Substitutions in a nanobody designed against a DUF2007 domain-containing protein

The starting design was a nanobody of 119 residues, modelled with its three binding loops (CDRs) and part of its framework against a mostly helical face of a DUF2007 domain-containing protein from Maricaulales. Every structure and outcome here came from computational prediction, and none from a laboratory measurement.

Target sequence: MKEIIRTNDVVFLSYAEMVLRDAGLHPVIFDNHSSVLDGSVIAIQRRLMVLDEEENEARETVLAIKKEYDTDND

Starting nanobody: QVKLEESGGGLVQAGRSLRLSCAASEHLSRLKLMGWFRQAPGKERESVAVIRISSGRTSYADSVKGRFTISRDNAKKTLYLQMNSLKPEDTAVYYCAASSSRYGGEVSWGQGTQVTVSS

Numbering ran sequentially along each chain and followed no antibody scheme. The nanobody's Leu33 lay against target Val11, Phe12, Tyr15 and Tyr69, while its Phe37, Val107 and Trp109 covered the area around target Val10 and Val11. From CDR2, Val50 met target Tyr15, and Arg52 and Arg57 formed salt bridges with the target's acidic residues. From CDR3, Ser99 hydrogen-bonded to target Asp9. Each variant was compared with the parent sequence, meaning the best design up to that point.

Variant 1. The substitution p.Gly105Thr, in CDR3, scored about level with the parent sequence. The glycine had only grazed target Asp9, and the threonine grazed Asn8 and Asp9. There appeared to be room for a side chain here, but little for it to do. The parent sequence was kept.

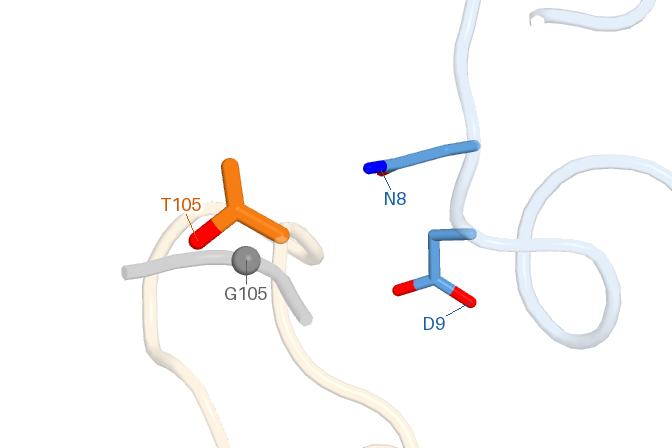
The p.Gly105Thr site beside target Asn8 and Asp9, with the old side chain in gray, the new one in orange and target residues in blue. Throughout, dashed lines are the polar contacts of just the one model drawn; only those that persist from model to model count as bonds in the text.

Variant 2. In CDR2, p.Ser54Thr was predicted to be harmless but no improvement. Threonine retained the hydroxyl group and, like serine, hydrogen-bonded to target Asp72 and rested against it. A hydrogen bond from nanobody Lys32 to the backbone of target Tyr69 disappeared at no evident cost. The substitution was not adopted.

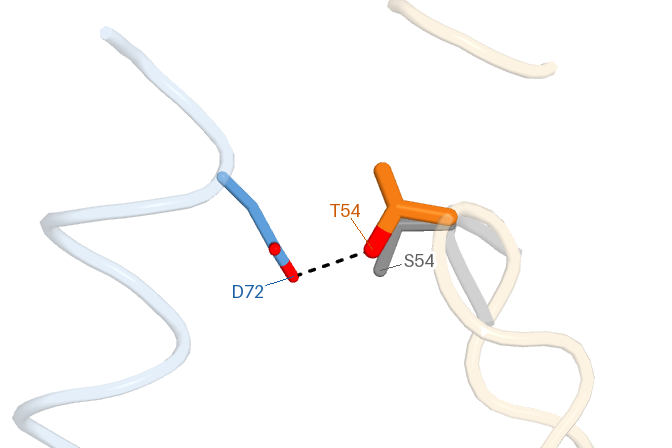
The p.Ser54Thr substitution with target Asp72.

Variant 3. With p.Arg102His, in CDR3, the calculation showed no real preference. Neither side chain made lasting contact with the target, which probably explained why a change in both length and charge mattered so little. Arg102 stayed.

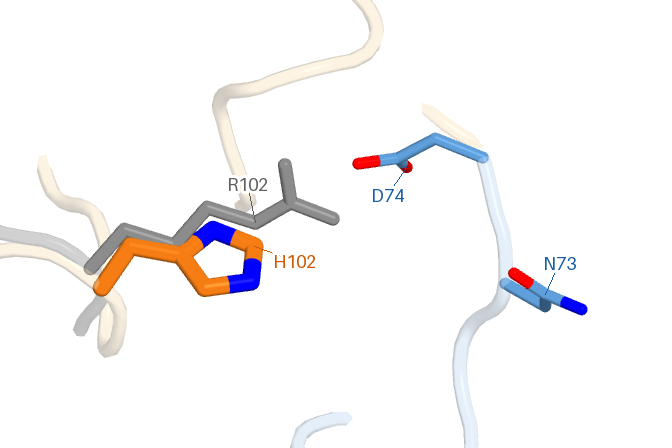
The p.Arg102His substitution with target Asn73 and Asp74.

Variant 4. The CDR1 substitution p.Met34Asp was disfavored by the calculation. Methionine had only brushed target Val11, yet with aspartate the complex could not be modelled reliably. This position usually points into a nanobody's core, so a buried charge may have disturbed the support for the binding loops. Methionine was retained.

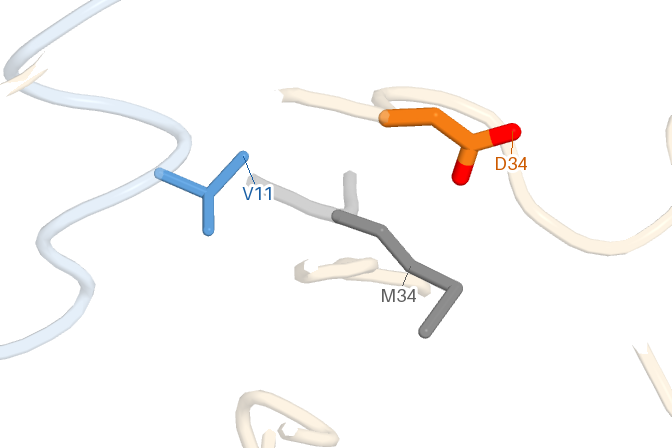
The p.Met34Asp substitution with target Val11.

Variant 5. In CDR2, p.Val50Thr scored below the parent sequence. Valine had rested against target Tyr15, whereas the threonine variant had no dependable placement on the target. The two side chains are nearly the same shape, so the likely problem was a hydroxyl group where the site favored a nonpolar surface. The variant was dropped.

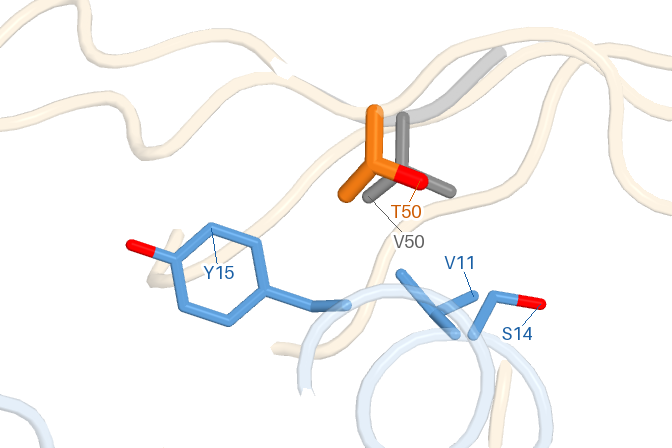
The p.Val50Thr substitution with target Val11, Ser14 and Tyr15.

Variant 6. The variant carrying p.Arg52Ser, in CDR2, was predicted to bind more tightly. Arginine had lain against target Tyr15, Glu68 and Tyr69, with salt bridges to Glu68 and Asp72 and a hydrogen bond to the Glu68 backbone. Serine kept only the Tyr15 contact, but its neighbors adjusted. Nanobody Ser54 gained a hydrogen bond to target Glu68, Ser101 gained one to the backbone of target Tyr69, and Lys32 moved its bond from the backbone of Tyr69 to that of Thr71. Perhaps the long, charged arginine had kept the loops from settling, since exposed salt bridges often return little once the loss of surrounding water is paid for. This variant became the parent sequence.

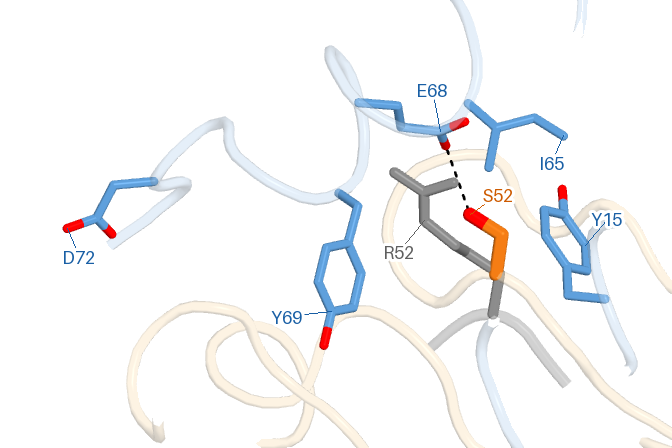
The p.Arg52Ser substitution with target Tyr15, Ile65, Glu68, Tyr69 and Asp72.

Variant 7. In CDR3, p.Val107Ile was predicted to be harmful. Valine had contacted target Asp9 and Val11. Isoleucine kept both and reached Val10, and nanobody Ser47 gained a hydrogen bond to target Ser14. The contacts did not explain the decline, and they showed that touching more of the target need not improve a prediction. Valine remained.

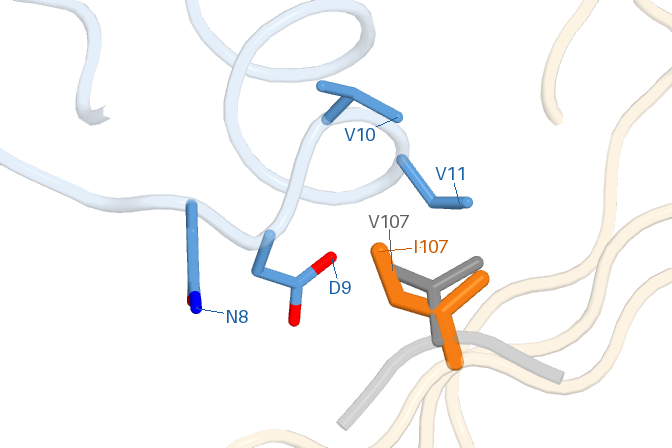
The p.Val107Ile substitution with target Asn8, Asp9, Val10 and Val11.

Variant 8. The CDR3 substitution p.Ser99Val scored far below the parent sequence. By this stage, the serine hydrogen-bonded to both target Asp9 and Tyr69 while sitting against Val11. Valine has no hydroxyl to make such bonds, and no trustworthy binding arrangement emerged. The serine seemed to tie two separate stretches of the target to the loop, and it was kept.

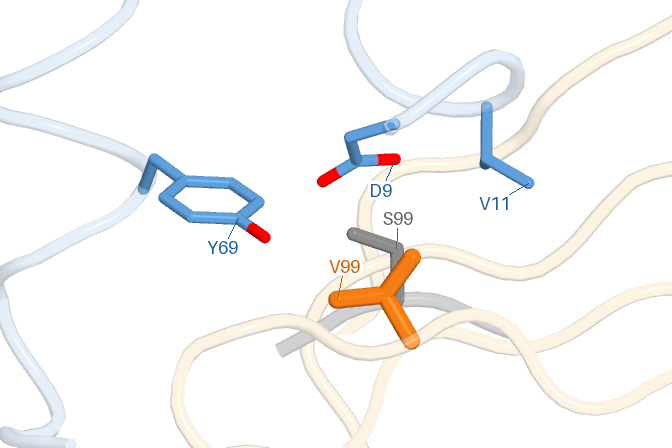
The p.Ser99Val substitution with target Asp9, Val11 and Tyr69.

Variant 9. The calculation disfavored p.Ala97Tyr, at the base of CDR3. Alanine had scarcely reached target Val11, and tyrosine pressed against it. Nanobody Val50, Ser55 and Arg57 also gained contacts, with target Met18, Glu68 and Tyr15 respectively. However, nanobody Leu33 lost target Phe12, and Phe37 lost Val10 and Val11. The large ring may have wedged apart a hydrophobic patch that already fitted well. The parent sequence stood.

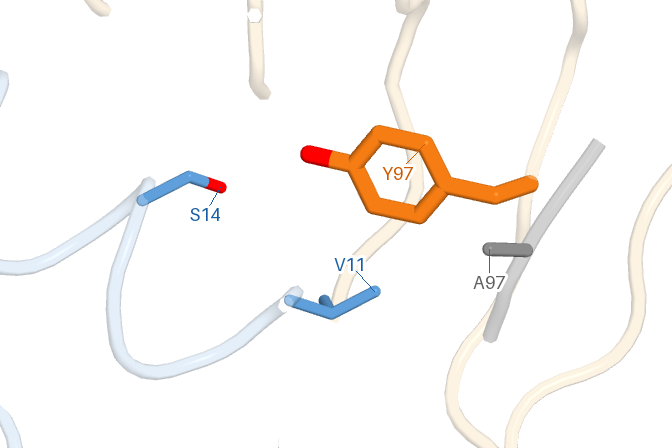
The p.Ala97Tyr substitution with target Val11 and Ser14.

Variant 10. In CDR1, p.Leu33Lys was predicted to be very harmful. Leucine had nestled among target Val11, Phe12, Tyr15 and Tyr69, and with lysine the model found no convincing way to seat the nanobody. Although the target carried many acidic residues, this spot was nonpolar and aromatic, and burying a charge in it was presumably costly. Leucine was retained.

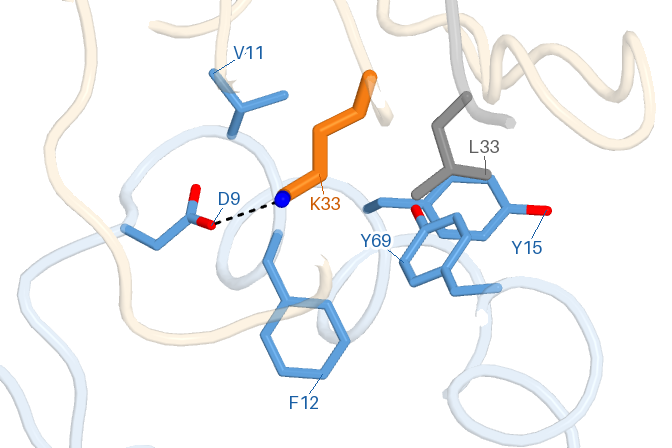
The p.Leu33Lys substitution with target Asp9, Val11, Phe12, Tyr15 and Tyr69.

Variant 11. Back in CDR3, p.Ser99Leu was strongly disfavored by the calculation. Leucine could not reproduce the serine's hydrogen bonds to target Asp9 and Tyr69, and the placement of the nanobody again became uncertain. Both valine and leucine removed the hydroxyl and added bulk, so either loss of bonding or crowding could have been responsible. Ser99 stayed.

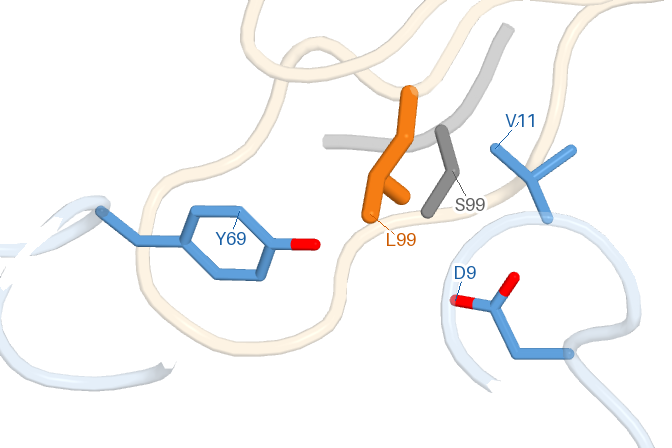
The p.Ser99Leu substitution with target Asp9, Val11 and Tyr69.

Variant 12. In CDR2, p.Val50Phe scored above the parent sequence. Valine had reached only target Tyr15, while phenylalanine spread across Val11, Ser14, Tyr15 and Met18, along one face of a helix. Nanobody Ser55 came against target Glu68, and Arg57 gained a contact with Ile65 and a salt bridge with Glu68. An unfavorable approach between nanobody Glu44 and target Asp31 also vanished. In exchange, nanobody Phe37 lost target Val10 and Ser52 loosened from Tyr15. Together with the threonine result, this suggested a nonpolar site that valine had underfilled. Phe50 joined Ser52 in the new parent sequence.

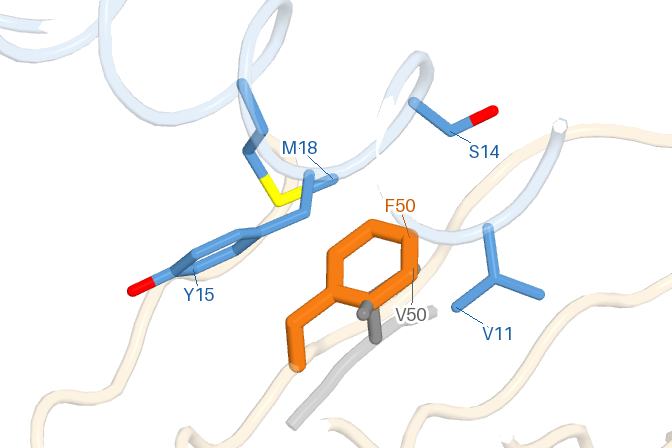
The p.Val50Phe substitution with target Val11, Ser14, Tyr15 and Met18.

Variant 13. Tried again with Phe50 present, p.Val107Ile gave a variant predicted to bind more weakly. Valine now contacted target Asp9, Val10 and Val11, but isoleucine held only Asp9. Nanobody Lys32 lost its hydrogen bond to the backbone of target Thr71, and Arg57 lost target Ile65. Isoleucine had thus fared worse in both backgrounds despite different contacts, hinting that its extra carbon was awkward to accommodate. It was again set aside.

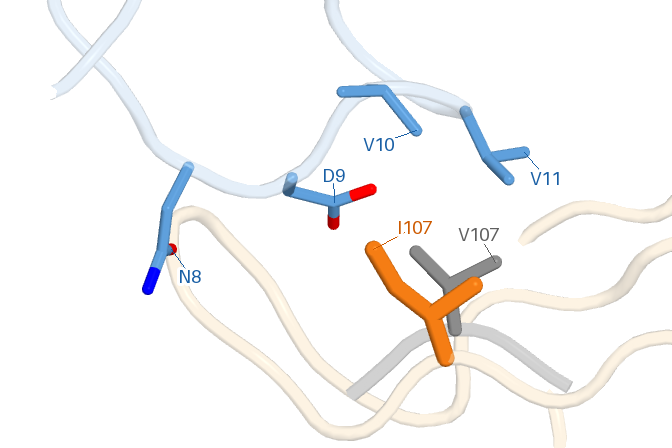
The p.Val107Ile substitution with target Asn8, Asp9, Val10 and Val11.

Variant 14. The CDR1 substitution p.Leu31Phe scored below the parent sequence. Neither residue had a persistent contact with the target, but others suffered. Nanobody Lys32 lost its bond to the backbone of target Thr71, the Ser100 backbone lost its bond to target Tyr69, and Arg57 left target Ile65. The effect was probably indirect, with the larger ring shifting nearby loops. Leu31 was kept.

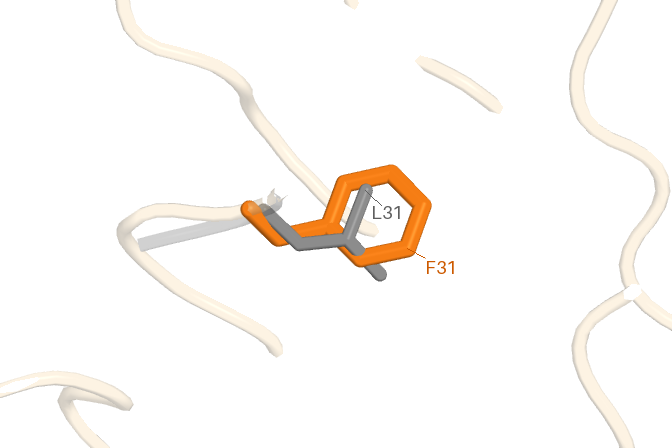
The p.Leu31Phe substitution, with no target residue close enough to be drawn.

Variant 15. In CDR2, p.Ser52Met was favored by the calculation. Serine had been left skimming target Tyr15 and Glu68, whereas methionine lay against both and against Tyr69. Nanobody Ser54 gained contact with target Thr71, and Ser59 with Tyr15, although Ser101 let go of Tyr69 and Arg57 of Ile65. Methionine reached the same residues that the original arginine had lain against, but without a charge. A plausible reading was that this site welcomed a long side chain provided it was neutral, though methionine and arginine were never compared in the same background. This variant became the parent sequence.

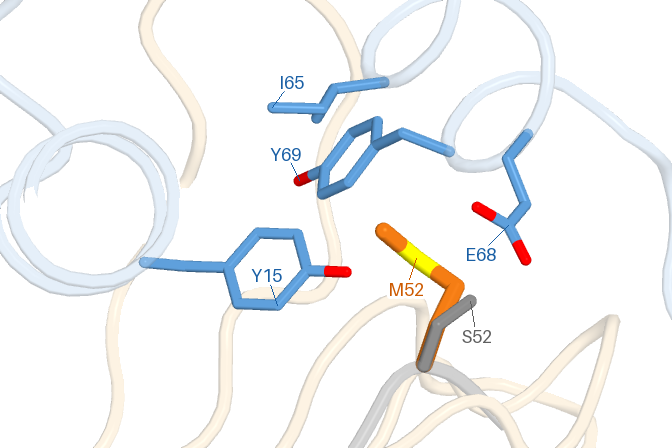
The p.Ser52Met substitution with target Tyr15, Ile65, Glu68 and Tyr69.

Variant 16. In CDR3, p.Gly105Ser left the prediction essentially unchanged. A faint contact with target Asp9 gave way to a faint one with Asn8, while nanobody Ser59 lost target Tyr15 and Val107 lost Val11. As with threonine, this peripheral position appeared tolerant of a small polar residue. Glycine stayed.

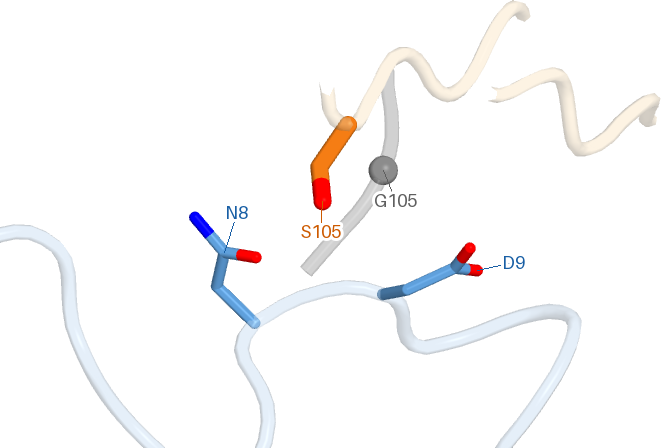
The p.Gly105Ser substitution with target Asn8 and Asp9.

The best design overall was variant 15. It differed from the start by p.Val50Phe and p.Arg52Met, the latter reached by way of serine. It scored far above the starting design, and its interface was predicted with confidence.

Final nanobody: QVKLEESGGGLVQAGRSLRLSCAASEHLSRLKLMGWFRQAPGKERESVAFIMISSGRTSYADSVKGRFTISRDNAKKTLYLQMNSLKPEDTAVYYCAASSSRYGGEVSWGQGTQVTVSS

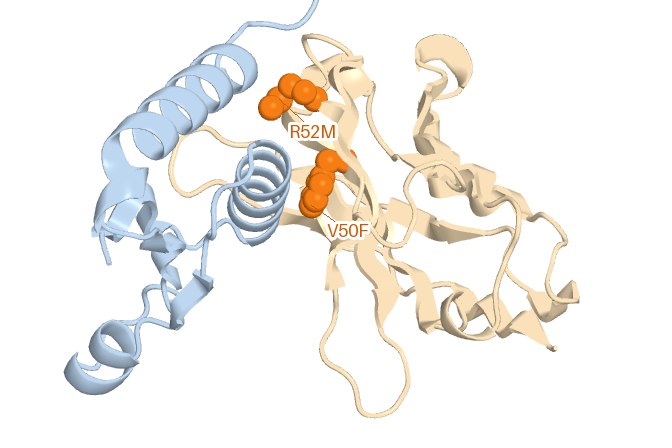
The whole final complex, with the target in pale blue, the nanobody in pale orange and the side chains that differ from the start as orange spheres.

The predictions favored a binder that covered the target's nonpolar patch with well-fitted, uncharged side chains. Nanobody Leu33 sat among target Val11, Phe12, Tyr15 and Tyr69, aromatic Phe50 lay across Ser14, Tyr15 and Met18, and flexible Met52 spanned Tyr15, Glu68 and Tyr69. Nanobody Phe37, Val107 and Trp109 completed the cover over target Val10 and Val11. Position 99 was best served by a small hydroxyl-bearing residue able to bond to target Asp9 and Tyr69. Around the rim, nanobody Ser55 and Arg57 paired with target Glu68, and Ser59 and Lys65 with Asp22, although these pairings were not tested directly.

The calculations disfavored charge at nanobody positions 33, 34 and 52, a polar threonine at 50, larger hydrophobic residues at 99, and added bulk at 31, 97 and 107. The substitutions tried at 54, 102 and 105 made little difference. The predicted gains came from fitting CDR2 to the surface around target Tyr15 while preserving Leu33 and Ser99.